Substitutions in a minibinder against bacterial holo-[acyl-carrier-protein] synthase

Our target was bacterial holo-[acyl-carrier-protein] synthase: MIVGIGIDVCPVERFATAAENERLLARLFTPAERDSSMNRMAGRFAAKEALAKALGAPQGLSWHDVEVRKDELGKPFFDYHGSVAARVAELGISTVHLSITHDAGIAAAVVVCEA

Our starting design was a 94-residue minibinder: SKKDDVKQLISDEIQLLSNFAKKPKATDDDKKVIDKQSAKLEDIKAGGLDMAAIRKVKNAFADHAAKLFKQGNDNAKVFGAAAILFKMVLKALQ

Computed backbone of the complex, before any changes:
Amino acid sequence: MIVGIGIDVCPVERFATAAENERLLARLFTPAERDSSMNRMAGRFAAKEALAKALGAPQGLSWHDVEVRKDELGKPFFDYHGSVAARVAELGISTVHLSITHDAGIAAAVVVCEA
Amino acid sequence: SKKDDVKQLISDEIQLLSNFAKKPKATDDDKKVIDKQSAKLEDIKAGGLDMAAIRKVKNAFADHAAKLFKQGNDNAKVFGAAAILFKMVLKALQ
Repeated sequence: MIVGIGIDVCPVERFATAAENERLLARLFTPAERDSSMNRMAGRFAAKEALAKALGAPQGLSWHDVEVRKDELGKPFFDYHGSVAARVAELGISTVHLSITHDAGIAAAVVVCEA
Repeated sequence: SKKDDVKQLISDEIQLLSNFAKKPKATDDDKKVIDKQSAKLEDIKAGGLDMAAIRKVKNAFADHAAKLFKQGNDNAKVFGAAAILFKMVLKALQ
């Protein structure tokens, strides 16, 4: 049963300009996530926005409690703990699906939460 | 503290937009949007970082960026970046 869905779109060029602020990046992303291209970082931002929407936009989430990672096939997934894991458990979610795409200078992400 | 860091981020963005407003390429409409939203941001800093008020500022910058983009005006990049910055600020406060 789908119990949550979220989608977000992040223009990469606009993101890159805002991301020149290192304090802001450090608040939103783990050191591992802050690795390379602004294209990837914009996708990770869209993913975290989509996740928040899929979880019902709760207060009190720490964005260091979730990390966007890639599996061996290069597919993105969320690695989460702490405040994010607690919300996932509260909603009875067993599986969190993530997809990220890039086209036309835009990163987009969709999150589907299944019970 | 998180709130002190966010207040400093807001102050830095107000200064960046003020500097842009002084450039020859800044239009009268650009200056009006910057003046209005900067005044709101000063109130937000003094008033405890109300998230609904920050969201209104984000939307105002996004709307102006969309207007400029439709006109083919490259100043859209400045206001689009400001909108994303405040989207990120809202997430940091969440």

The site on the target was largely helical, with hydrophobic Phe15, Leu24, Leu28 and Phe45 among charged residues such as Asp8, Arg14, Glu20, Arg23, Arg27 and Glu49. The binder met it mainly through helices 1 and 4. Every structure and outcome here was computed, and none was measured at the bench. Each round altered the best design so far, which I call the parent.

1. We began with p.Ile84Arg and p.Lys91Val in helix 4. Ile84 had rested against target Arg14, Phe15 and Ala18, while Lys91 had salt-bridged target Glu49 and touched Leu28, Phe45, Lys48 and Trp63. In the prediction, this pair underperformed the parent. No reliable bound structure emerged, so crowding at 84 or lost packing at 91 remained guesses.

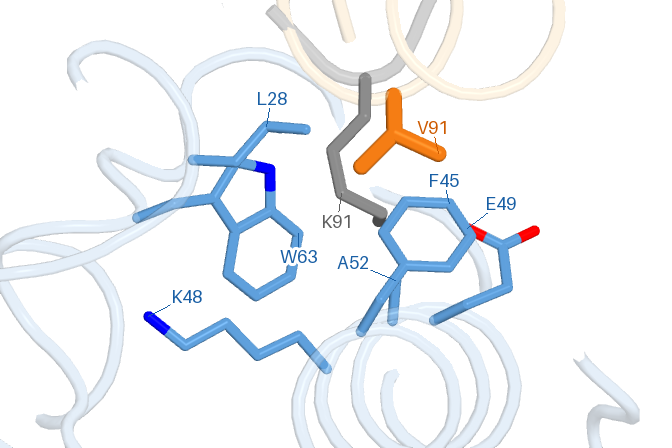
Binder p.Lys91Val is shown near target Phe45, Glu49 and Trp63, with the old side chain gray, the new one orange and target residues blue. Dashes in these pictures mark polar contacts in a single prediction; the discussion ignores those that don't recur across predictions.

2. Next came p.Gly80Asp and p.Leu85Ile, also in helix 4. Gly80 had grazed target Arg14, and Leu85 had leaned on target Leu24. With both made, predicted affinity fell steeply. The binder could not be placed with confidence. Aspartate and isoleucine may have fitted this helix face poorly, but their effects were not separated.

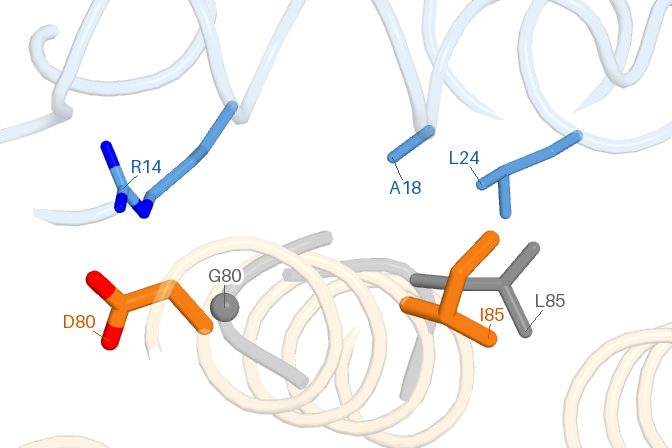
Binder p.Gly80Asp and p.Leu85Ile are shown with target Arg14, Ala18 and Leu24.

3. In helix 1, p.Leu16Lys replaced a leucine with no lasting target contact. Next to the parent, the variant was predicted to bind better. Lys16 formed a salt bridge with target Glu20, which probably outweighed binder Leu85 losing touch with target Leu24. This became the parent.

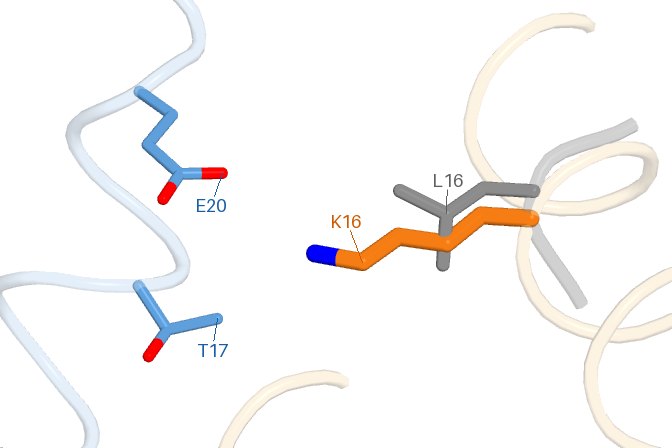
Binder p.Leu16Lys is shown with target Thr17 and Glu20.

4. This round combined p.Lys87Arg and p.Met88Ile in helix 4. Lys87 had salt-bridged target Asp8 and lain against Phe45 and Glu49; Met88 had nestled among target Phe15, Leu24, Leu28 and Phe45. The pair's computed standing was far below the parent's. There was no dependable complex to inspect. Since charge and hydrophobicity were retained, side-chain shape was a plausible cause.

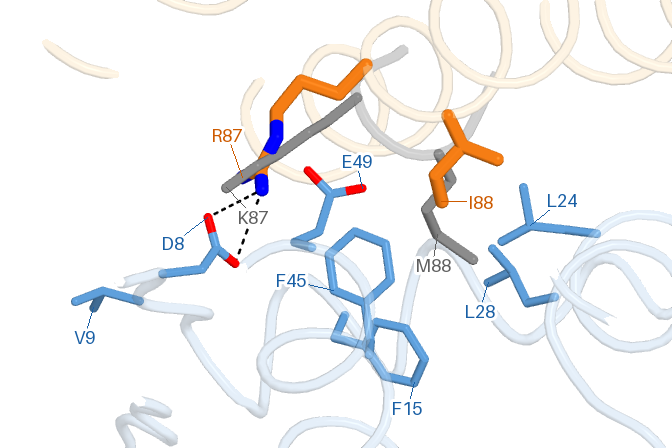
Binder p.Lys87Arg and p.Met88Ile are shown with target Asp8, Phe15, Phe45 and Glu49.

5. In helix 3, p.Met51Asn changed a residue that had only brushed target Gln59. Modelled affinity was roughly preserved, and the parent stayed. Asn51 brushed the same glutamine, suggesting that this peripheral position contributed little.

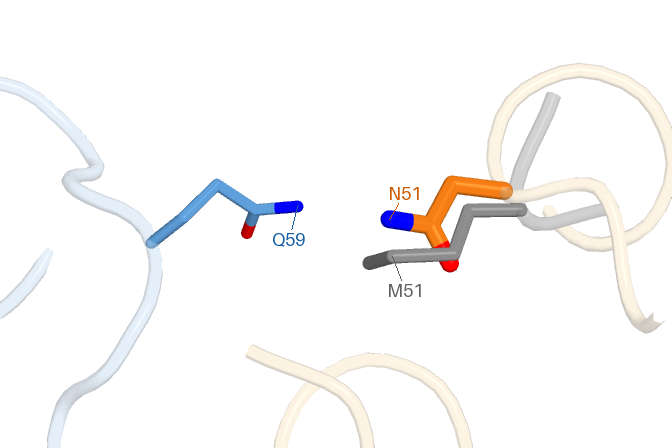
Binder p.Met51Asn is shown with target Gln59.

6. With p.Lys91Tyr, a ring replaced the lysine that had paired with target Glu49 and run alongside Leu28, Phe45, Lys48 and Trp63. The variant was predicted to bind far worse than the parent. Tyr91 still touched target Phe45, Glu49 and Trp63, but lacked the salt bridge and the Leu28 and Lys48 contacts. The bulky ring probably fitted poorly where a flexible chain had lain.

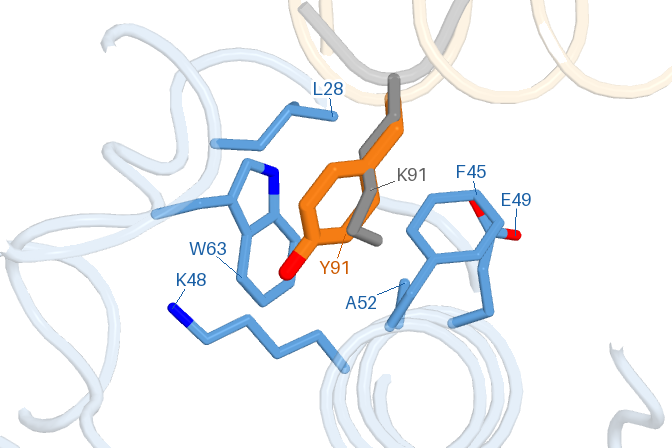
Binder p.Lys91Tyr is shown with target Leu28, Phe45, Lys48, Glu49 and Trp63.

7. Then came p.Lys77Tyr and p.Ala81Glu in helix 4. In this parent, Lys77 had skimmed target Glu13, and Ala81 had sat against target Thr17. The pair greatly underperformed the parent in the calculation. Its placement was uncertain, so contacts offered no explanation, although glutamate may have been too large for alanine's space.

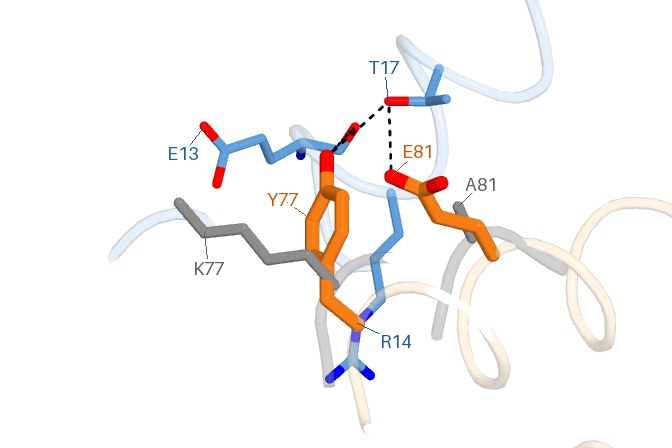
Binder p.Lys77Tyr and p.Ala81Glu are shown with target Glu13, Arg14 and Thr17.

8. This round joined p.Phe69Glu in helix 3 with p.Ala92Val in helix 4. Phe69 had made no persistent target contact, and Ala92 had just reached target Leu24, Arg27 and Leu28. With both made, predicted affinity climbed. Glu69 salt-bridged target Arg14, Val92 settled against target Arg27 and Leu28, and binder Leu85 regained target Leu24. Charge pairing, fuller packing or both could have helped, and both substitutions were carried forward.

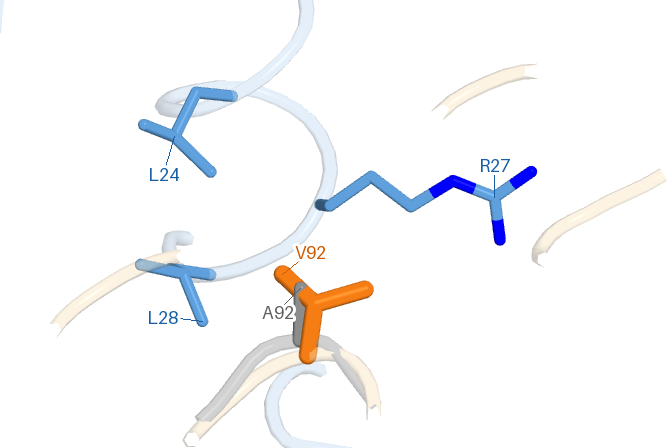
Binder p.Ala92Val is shown with target Leu24, Arg27 and Leu28.

9. The substitution p.Met88Ala shortened a side chain that had touched target Phe15, Ala18, Leu24, Leu28 and Phe45. The variant was expected to bind about as well as the parent, which was retained. Ala88 reached only target Leu24 and Phe45, while binder helix 1 gained contacts with target Arg23 and Arg27, perhaps in compensation.

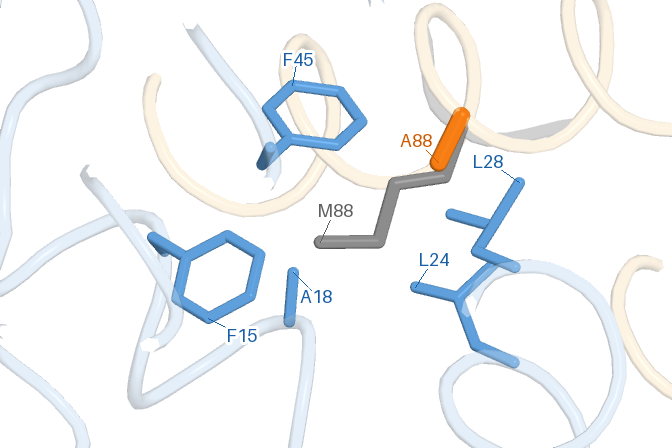
Binder p.Met88Ala is shown with target Phe15, Leu24, Leu28 and Phe45.

10. Next, p.Lys87Glu reversed the charge that had paired with target Asp8 beside Phe45 and Glu49. Its predicted standing was far below the parent's. Glu87 kept the packing but lost the salt bridge, and its negative charge lay near target Glu49, making repulsion a likely cause. Binder Leu85 also lost target Leu24.

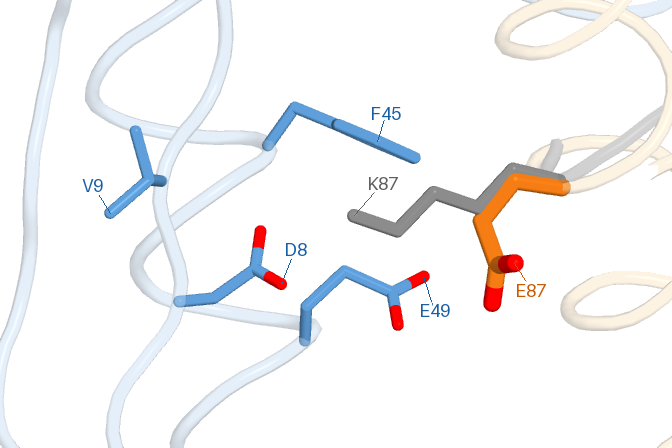
Binder p.Lys87Glu is shown with target Asp8, Phe45 and Glu49.

11. Here p.Gln8Arg in helix 1 accompanied p.Lys87Ile. Gln8 had lightly touched target Arg23, and Lys87 had bridged to target Asp8. With both made, computed affinity dropped sharply. Arg8 brought positive charge close to target Arg23, while Ile87 lay against target Phe45 and Glu49 without the bridge. Either change could have been costly.

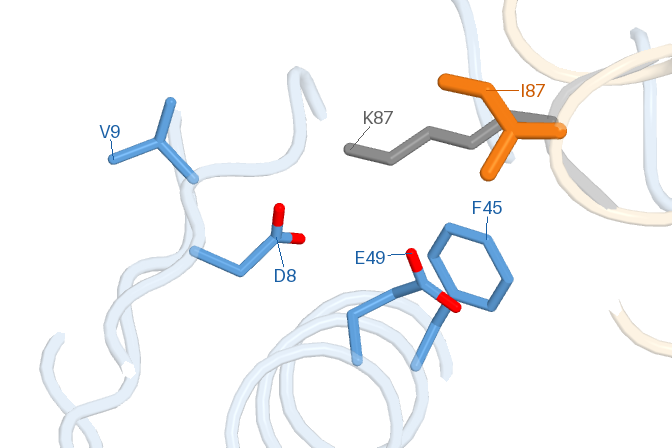
Binder p.Lys87Ile is shown with target Asp8, Phe45 and Glu49.

12. With p.Lys87Ala, the same lysine beside target Asp8, Phe45 and Glu49 was trimmed to a methyl group. Next to the parent, the variant was predicted to bind worse. Ala87 touched only target Phe45. The penalty was milder than glutamate's, suggesting that removing the positive charge cost less than reversing it.

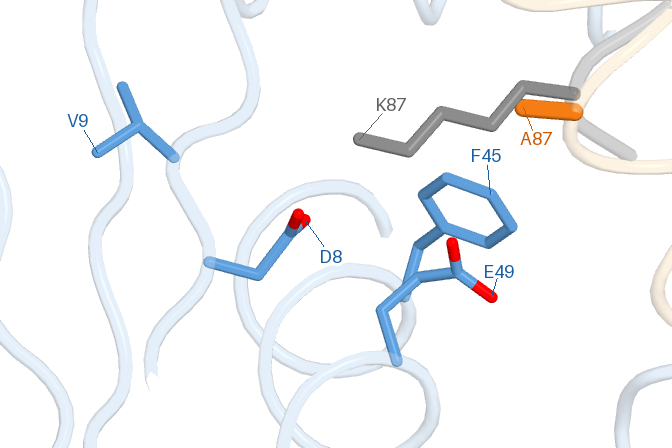
Binder p.Lys87Ala is shown with target Asp8, Phe45 and Glu49.

13. The substitution p.Lys91Asp put a short acid in place of the lysine that had bridged to target Glu49 and touched Leu28, Phe45, Lys48 and Trp63. In the prediction it roughly matched the parent, which stayed. Asp91 kept a backbone hydrogen bond to target Trp63 but sat near the like charge of Glu49. Binder Gln94 traded its hydrogen bond to the target backbone at Pro58 for bonds at Gly60 and Leu61, and binder Ala81 gained target Arg14. These shifts may have offset the lost bridge and packing.

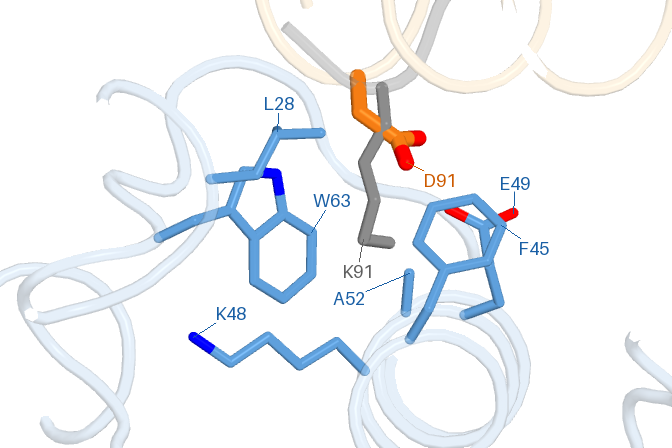
Binder p.Lys91Asp is shown with target Lys48, Glu49 and Trp63.

14. This round paired p.Lys16Thr with p.Met88Ile. In this parent, Lys16 had only grazed target Thr17 and Glu20, while Met88 had occupied the hydrophobic patch around target Phe15. With both made, predicted affinity fell a long way. Thr16 held no stable contact, Ile88 kept the patch except target Ala18, and binder Leu85 and Lys91 lost target Leu24 and Lys48, respectively. Branched isoleucine may have disturbed the seating of helix 4, though it was never tested alone.

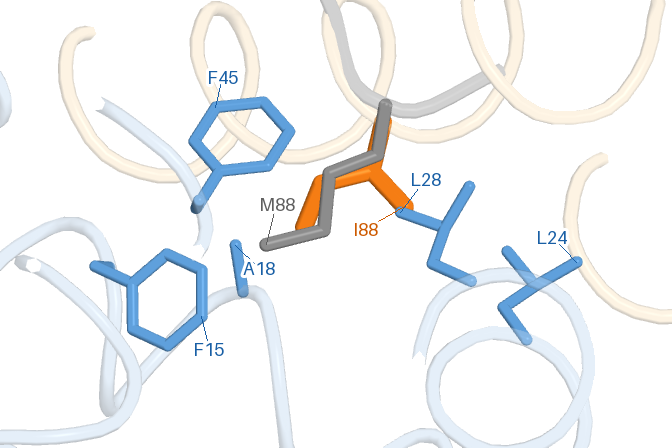
Binder p.Met88Ile is shown with target Phe15, Ala18, Leu24, Leu28 and Phe45.

15. Then p.Lys87His placed an imidazole where lysine had reached target Asp8. The variant was modelled as binding worse than the parent. His87 touched target Phe45 and hydrogen-bonded to Glu49 but missed Asp8, and binder Lys91 lost some packing. Shorter and mostly neutral, histidine probably could not stand in for lysine's charge.

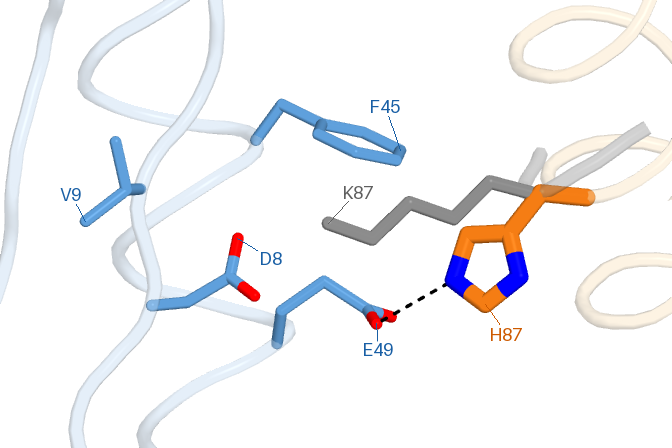
Binder p.Lys87His is shown with target Asp8, Phe45 and Glu49.

16. In helix 1, p.Leu9Ile reshaped a side chain that had rested on target Asn21 and Leu24. It outperformed the parent by a wide predicted margin and replaced it. Ile9 kept those contacts and added target Arg23. Binder Ser1 and Asp12 gained hydrogen bonds to target Arg27 and Asn21, respectively, and binder Leu85 reached target Ala18, although binder Lys91 lost target Lys48. The altered branching may have seated helix 1 more snugly.

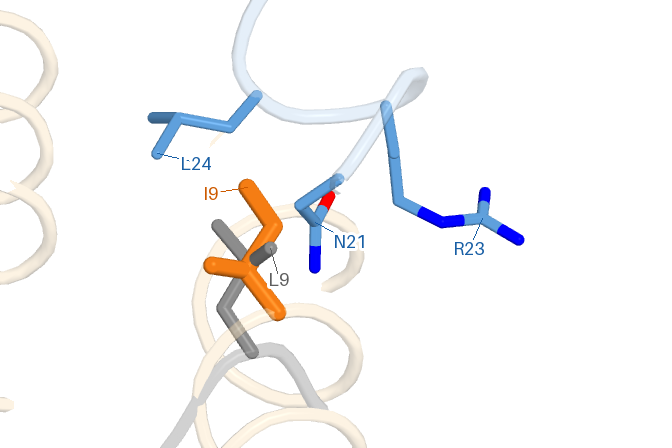
Binder p.Leu9Ile is shown with target Asn21, Arg23 and Leu24.

The best design overall carried p.Leu9Ile, p.Leu16Lys, p.Phe69Glu and p.Ala92Val. It was predicted to bind far better than the start, with a confidently modelled interface.

Its sequence was: SKKDDVKQIISDEIQKLSNFAKKPKATDDDKKVIDKQSAKLEDIKAGGLDMAAIRKVKNAFADHAAKLEKQGNDNAKVFGAAAILFKMVLKVLQ

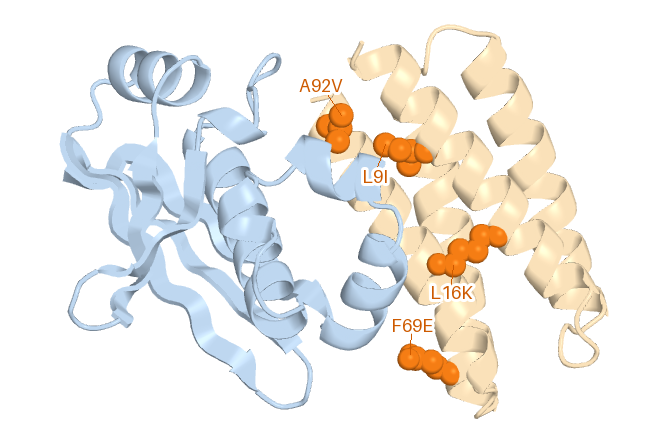
The whole final complex is shown with the target pale blue, the binder pale orange and side chains that differ from the start as orange spheres.

So what did this target want from a binder? Most clearly, the predictions favored lysine at binder position 87, reaching target Asp8 beside Glu49. They also favored isoleucine at 9 against target Asn21, Arg23 and Leu24, and lysine at 16 near target Glu20. Glutamate at 69 facing target Arg14 and valine at 92 against target Arg27 and Leu28 were favored as a pair.

Binder Ala81, Ile84, Leu85 and Met88 supplied a nonpolar face, although alanine was tolerated at 88. Position 91 accepted lysine or aspartate, so its salt bridge appeared dispensable. The predictions argued against tyrosine at 91 and against removing or, especially, reversing the charge at 87. More tentatively, because these came only in pairs, they discouraged isoleucine at 88 and larger, charged side chains at 81 and 84.